Scientist: The target is a DUF4440 domain-containing protein from Actinomycetes.

Target sequence: MTEIRTADAAERAAILALEATRQQALVDGDLDTLARIFDDRLVHIHAPGVVHDKAMLLEHVGTRRAYRSIERGGLDIRVVGDVAIVTGPIVNELANPDGSMRTQQGVVTQVVVRGASDEAGAGADAAWRFLNFQLTPRGDEVWGKVPSEQRTTAEPAEPAAAVDSAGEAAR

Starting binder: SEREFVREFLRRMRRYVRENRLDFVQFYEFFWFPFLDLRREVGAEPGREVAIRIARELEEELFPV

The predicted pose of the binder on its target:
């Protein structure tokens, strides 16, 4: 039975670098980079429960081009063999189609894999790649104000706190 | 055709907002999913520029200030 353990320093550094690459590629709309770091078996679960595979996610990112900034807090990284589970907060600043801004805040579970792959990363350094992503909207809006509960017809879509969105699940 | 795409998207999005009681924030959370779904269904290629135009019109209609 393969034991689960905390990522060692080298694994942690590599996975943090991978996550930083994802964040920059999303902000830049760099689909080529995203295609390399996403495993071809990617499952991306957006906050509203919409599920994308890799091709659907890349089309979504490339068309929407909403990311303006991405912030992460402390990340917990546990490893089981060639799989790592990454958990931690996220704050996304997103542009809406009308030019207004919104903030999405939540906690993300990401799954990354290393080793040989038949698609993205095939023949690449056996580097870590994203396999799963799921963002759960931050519950502290429930204890205070959830942006959707504060909606008014006059209020812009940019709340002061985390807001779940239909955009990129990298939030 | 772009006109047929826009008409069908507007019909779907109006229904979606009403049936699910979407607020302004949720409207923009969901906006892109039905847009891209329809693109895939019909094989049409309306781009981001068309979506932006539609979003502004729908915003004014569904969430008037």
């Amino acid at each position: 039975m393969t034991e689960i353990r905390t990522a060692d320093a080298a694994e942690r550094a590599a996975i943090l670098a991978l996550e930083a690459t994802r964040q920059q590629a999303l902000v830049d709309g760099d689909l080529d980079t995203l295609a390399r770091i996403f495993d071809d078996r990617l499952v991306h679960i957006h906050a509203p429960g919409v599920v994308h595979d890799k091709a659907m996610l890349l089309e979504h990112v490339g068309t929407r081009r909403a990311y303006r900034s991405i912030e992460r807090g402390g990340l917990d990284i546990r490893v089981v063999g060639d799989v790592a589970i990454v958990t931690g907060p996220i704050v996304n600043e997103l542009a809406n189609p009308d030019g207004s801004m919104r903030t999405q805040q939540g906690v993300v579970t990401q799954v990354v894999v290393r080793g040989a792959s038949d698609e993205a990363g095939a023949g690449a350094d056996a580097a870590w790649r994203f396999l799963n992503f799921q963002l759960t909207p931050r519950g502290d809006e429930v204890w205070g104000k959830v942006p959707s509960e504060q909606r008014t017809t006059a209020e812009p879509a940019e709340p002061a706190a985390a807001v779940d969105s239909a955009g990129e699940a990298a939030r | 055709s772009e006109r047929e795409f826009v008409r069908e998207f507007l019909r779907r999005m109006r229904r979606y907002v009403r049936e699910n009681r979407l607020d302004f924030v949720q409207f923009y959370e969901f906006f892109w999913f039905p847009f891209l779904d329809l693109r895939r269904e019909v094989g049409a290629e309306p781009g981001r520029e068309v979506a932006i135009r539609i979003a502004r019109e729908l915003e004014e209609e569904l969430f008037p200030v």

All structures and binding effects here are computed predictions rather than experimental measurements. What does the binder change Tyr28His do?

Colleague: Predicted affinity is essentially unchanged. The pose shifts, but histidine lies against the target's Asn96, Pro97 and Asp98 just as tyrosine does, so either ring seems acceptable. The starting design remains the parent.

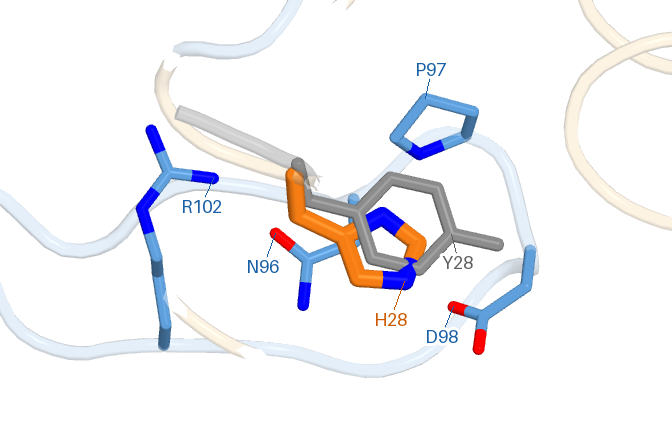
Tyr28His beside target Asn96, Pro97 and Asp98, with the old side chain gray, the new one orange and target residues blue. These views use one predicted model apiece and draw its polar contacts as dashes; the text follows the consensus of the predictions, so the two can differ.

Scientist: What about Tyr28Glu with Phe33Lys?

Colleague: That variant is predicted to bind far worse, with no reliable pose. The parent's Phe33, on helix 2, nestles against target His46, Val50, His52 and His60, a patch that probably suits a ring better than a charge. Glutamate could also repel target Asp98. Either change may be responsible.

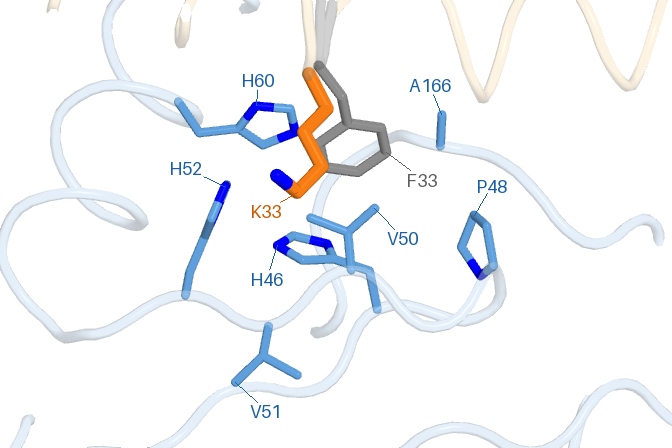
Phe33Lys overlaid on the parent's pose, near target His46, Val50, His52 and His60.

Scientist: And Phe30Leu with Arg39Phe?

Colleague: Predicted affinity falls sharply, and the binder's placement becomes uncertain. In the parent, Phe30 touches target Pro48, while Arg39 forms a salt bridge with target Glu59 and a hydrogen bond to Thr63. Leucine is still hydrophobic, but phenylalanine can replace neither polar interaction, making Arg39Phe the likelier cause.

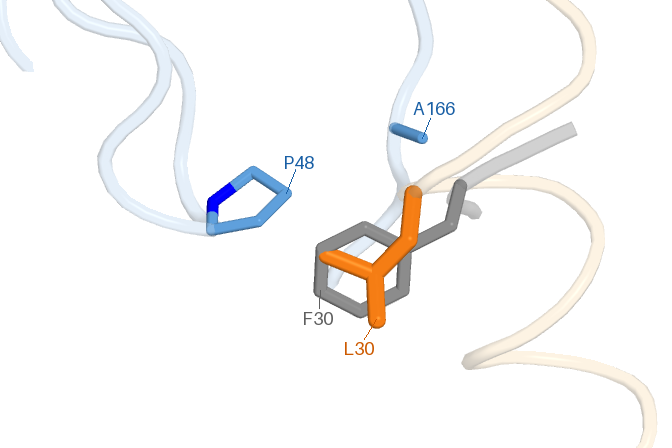
Phe30Leu overlaid on the parent's pose, near target Pro48.

Scientist: How do Tyr28Phe, Trp32Phe and Glu59Lys fare together?

Colleague: They are predicted to strengthen binding, and this variant becomes the parent. The new rings keep the old partners, with Phe32 against target Thr63, Arg64 and Pro97. On helix 3, the binder's Glu59 sits near the like-charged target Asp98, and lysine turns that into a salt bridge. This plausibly helps, though it isn't isolated. As the pose shifts, binder Arg56 gains a hydrogen bond to target Pro97's backbone, while binder Phe31 leaves that proline.

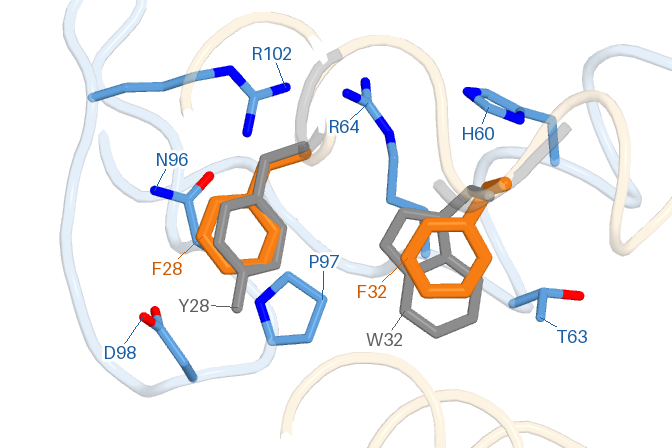
Tyr28Phe and Trp32Phe among target Thr63, Arg64, Asn96, Pro97 and Asp98.

Scientist: What happens with Asp23Ile and Arg40Asn?

Colleague: The pair badly underperforms in silico, yielding no trustworthy complex. The parent's Asp23, in a loop, forms a salt bridge with target Lys145, and its Arg40 forms one with target Glu59. Neutral replacements cannot keep those pairings, which may explain the drop.

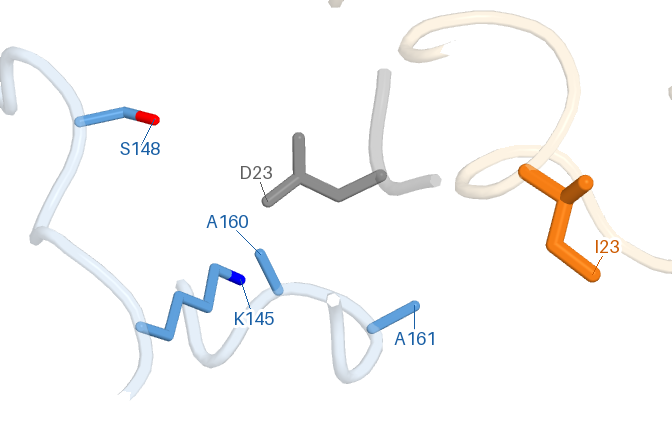
Asp23Ile overlaid on the parent's pose, near target Lys145 and Ser148.

Scientist: Then Arg48Glu with Ile52Val, on helix 3?

Colleague: It is predicted to bind much worse, without a dependable pose. The parent's Arg48 donates hydrogen bonds to the backbone of target Thr63 and Arg64. Glutamate cannot, which may matter more than relieving the like charge near target Arg68. Valine also shortens the side chain that reaches target Pro97.

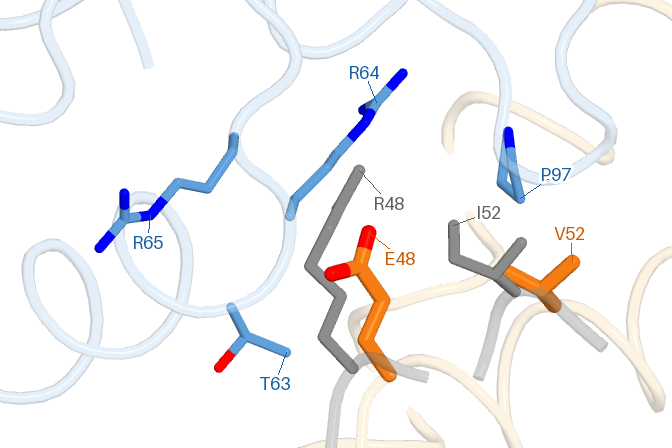
Arg48Glu and Ile52Val near target Thr63, Arg64, Arg65 and Pro97.

Scientist: What do Phe30His and Arg40Lys do?

Colleague: Predicted affinity falls steeply, and no convincing pose emerges. Histidine puts a more polar ring where phenylalanine meets target Pro48. Lysine keeps the positive charge but may lack arginine's reach and geometry for target Glu59. Their effects can't be separated.

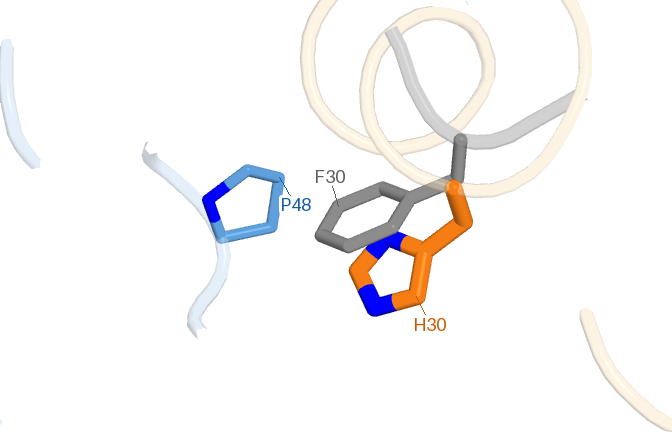
Phe30His overlaid on the parent's pose, beside target Pro48.

Scientist: How about Glu29Leu with Phe30Leu?

Colleague: These are predicted to weaken binding greatly, leaving the placement unresolved. Both parent residues rest against target Pro48. Losing glutamate's charge or reshaping both neighbors at once could matter, but the contacts don't settle it.

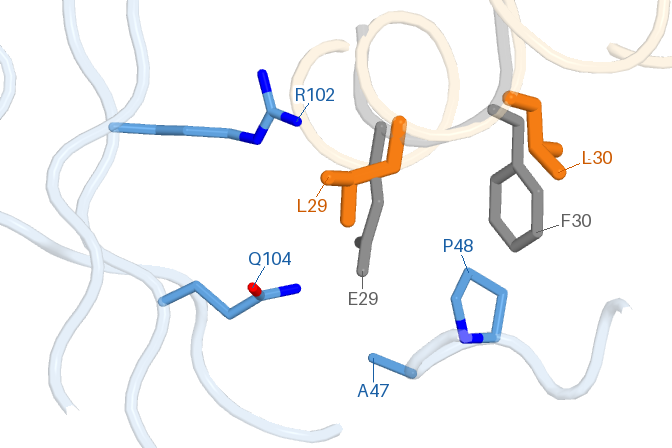
Glu29Leu and Phe30Leu overlaid on the parent's pose, near target Pro48 and Arg102.

Scientist: And Phe24Tyr, Gln26Tyr and Phe33Leu?

Colleague: The variant is predicted to bind far worse and has no credible pose. In the parent, Phe24 touches target Glu155 and Gln26 has no lasting partner. Leucine may fill Phe33's histidine-rich site less well than a flat ring. That fits the Phe33Lys variant, though neither tests the position alone.

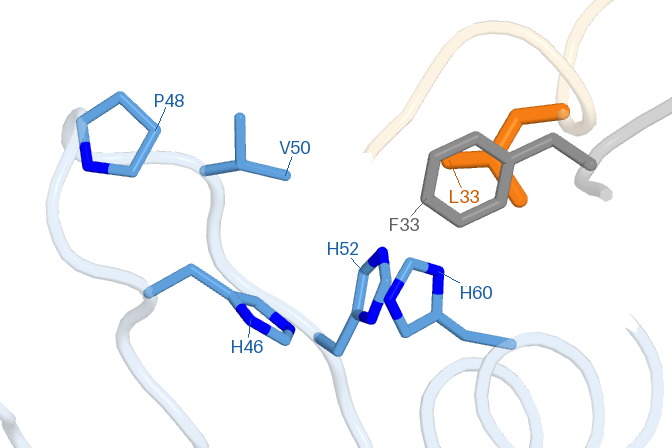
Phe33Leu near target His46, Val50, His52 and His60.

Scientist: What about Leu10Lys with Phe30Leu?

Colleague: This pair outperforms the parent in silico and replaces it. The pose shifts, and Leu30 keeps the contact with target Pro48. Position 10, on helix 1, has no stable target contact before or after, so the contacts don't explain the gain. Leucine is evidently acceptable at 30 here, which suggests its earlier companions mattered.

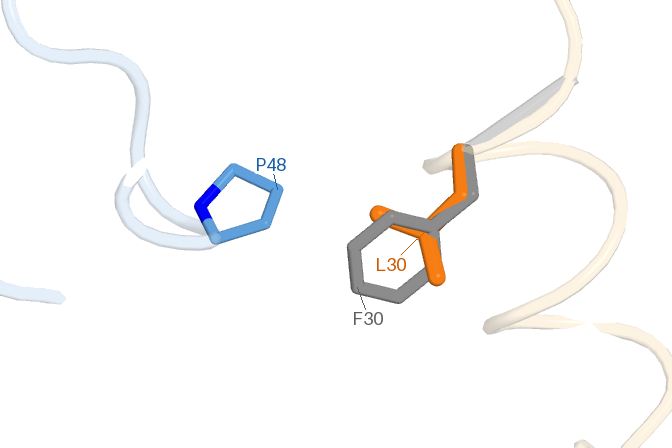
Phe30Leu beside target Pro48.

Scientist: How do Phe24Arg and Phe28Arg compare?

Colleague: Predicted affinity falls. Arg28 gains a salt bridge with target Asp98 and a hydrogen bond to Ser100, but gives up Pro97. Position 24 loses its faint contact with the same loop. Elsewhere, binder Phe31 and Arg39 regain contacts, while Arg48 loses its hydrogen bond to target Thr63's backbone. The new polar bonds apparently don't cover the losses.

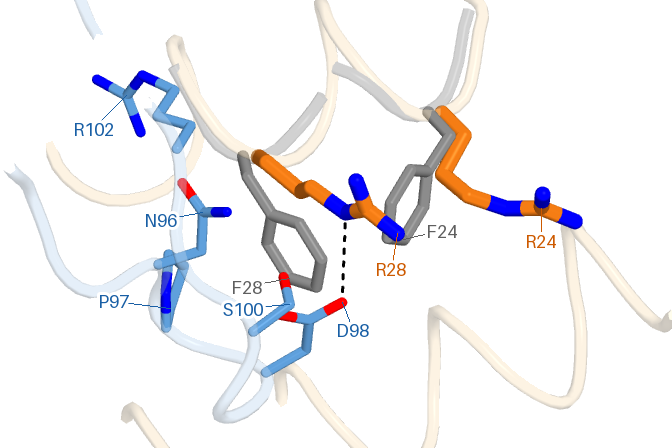
Phe28Arg and Phe24Arg near target Asn96, Pro97, Asp98 and Ser100.

Scientist: What of Phe32Tyr with Arg56Tyr?

Colleague: They are predicted to weaken binding. Tyr32 keeps phenylalanine's neighbors, but Tyr56 loses arginine's contact with target Asp98, removing a positive charge beside that acid. The pose shifts, and binder Arg48 again loses its bond to target Thr63's backbone. Either loss could contribute.

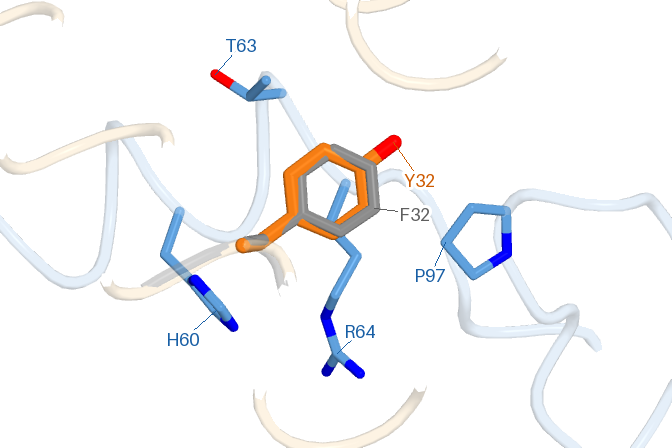
Phe32Tyr near target Thr63, Arg64 and Pro97, with the parent overlaid on the new pose.

Scientist: And Pro34Arg by itself?

Colleague: Predicted affinity rises, so this is the new parent. Neither residue contacts the target consistently, although binder Arg40 now touches target Met56. Proline lacks the backbone hydrogen that helices use for bonding, so replacing it may steady helix 2, which carries most of the interface.

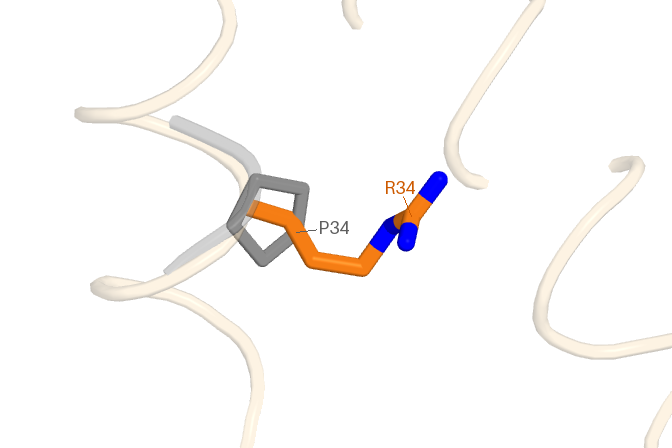
Pro34Arg, with the parent overlaid on the new pose and no target residue close enough to draw.

Scientist: What does Arg21Asp with Phe32Tyr give?

Colleague: It underperforms in silico. Position 21 lies in a loop without a regular target partner, and Tyr32 still meets target Thr63, Arg64 and Pro97. However, binder Ile52 leaves Pro97, and binder Arg48 sits near the like-charged target Arg65. Both Tyr32 variants fall behind, hinting that the hydroxyl is unwelcome, though each includes another change.

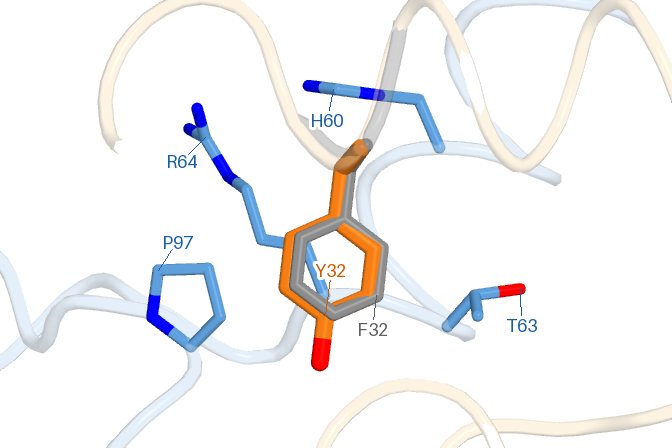
Phe32Tyr among target His60, Thr63, Arg64 and Pro97.

Scientist: How does Phe28Gln with Leu62Phe fare?

Colleague: It is predicted to bind better and becomes the parent. Gln28 keeps the contacts with target Asn96, Pro97 and Asp98, and its amide adds hydrogen bonds to Asp98's backbone and side chain. Binder Phe31 returns to target Pro97, while Lys59 still touches target Asp98 but loses the salt bridge. Position 62 has no persistent target contact, so glutamine is the more visible explanation, though Phe62 could help indirectly.

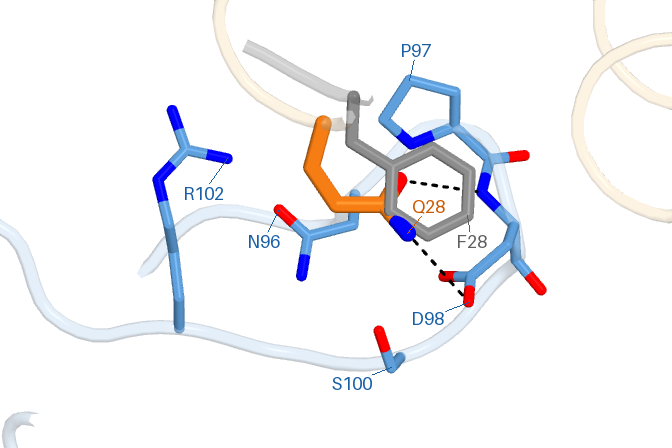
Phe28Gln beside target Asn96, Pro97 and Asp98.

Scientist: And Gln28Asn with Arg48Gln?

Colleague: Predicted affinity falls, so the parent stays. Asparagine, one carbon shorter, retains target Asn96 and Pro97 but loses Asp98. Gln48 keeps the hydrogen bond to target Arg64's backbone, but loses the one to Thr63 and the contact with Arg65. Binder Glu29 also leaves target Pro48. Reach seems to matter at both changed positions.

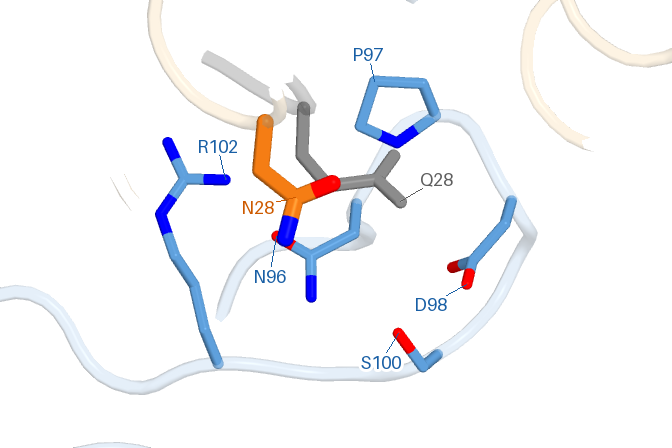
Gln28Asn near target Asn96, Pro97 and Asp98.

Scientist: Which design is best overall?

Colleague: The one combining Leu10Lys, Tyr28Gln, Phe30Leu, Trp32Phe, Pro34Arg, Glu59Lys and Leu62Phe. It is predicted to bind far better than the start, and its interface is modelled with confidence.

Final binder: SEREFVREFKRRMRRYVRENRLDFVQFQELFFFRFLDLRREVGAEPGREVAIRIARELKEEFFPV

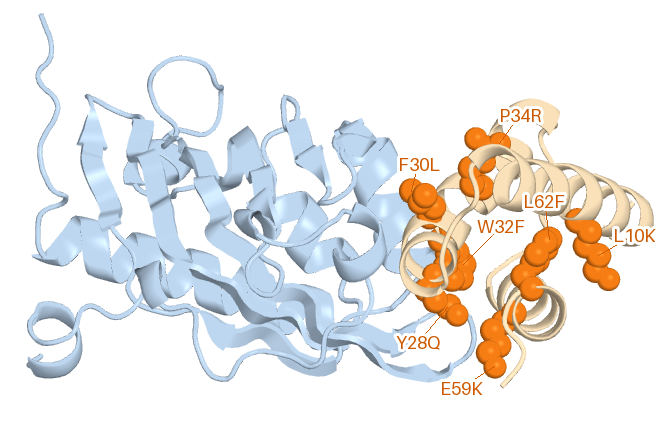
The final complex, with the target pale blue, the binder pale orange and side chains that differ from the start as orange spheres.

Scientist: So what does this target want from a binder?

Colleague: The predictions favor a hydrophobic face on helix 2, with no proline at 34. Phe33 meets the target's histidine-rich patch, Leu36 lies against target Glu59, His60 and Thr63, and Leu30 covers target Pro48. Phe31 and Phe32 meet target Pro97.

Around that face, they favor polar side chains with enough reach: Gln28 for target Asp98, Glu29 for target Arg102, Arg39 and Arg40 for target Glu59, and Arg48 for the backbone of target Thr63 and Arg64. Positive residues at binder positions 56 and 59 suit target Asp98.

They argue against acids near target Asp98, losing the ring at 33, adding a hydroxyl at 32, or replacing the arginines at 39, 40 and 48. Those cautions come from combined changes, so each is an inference.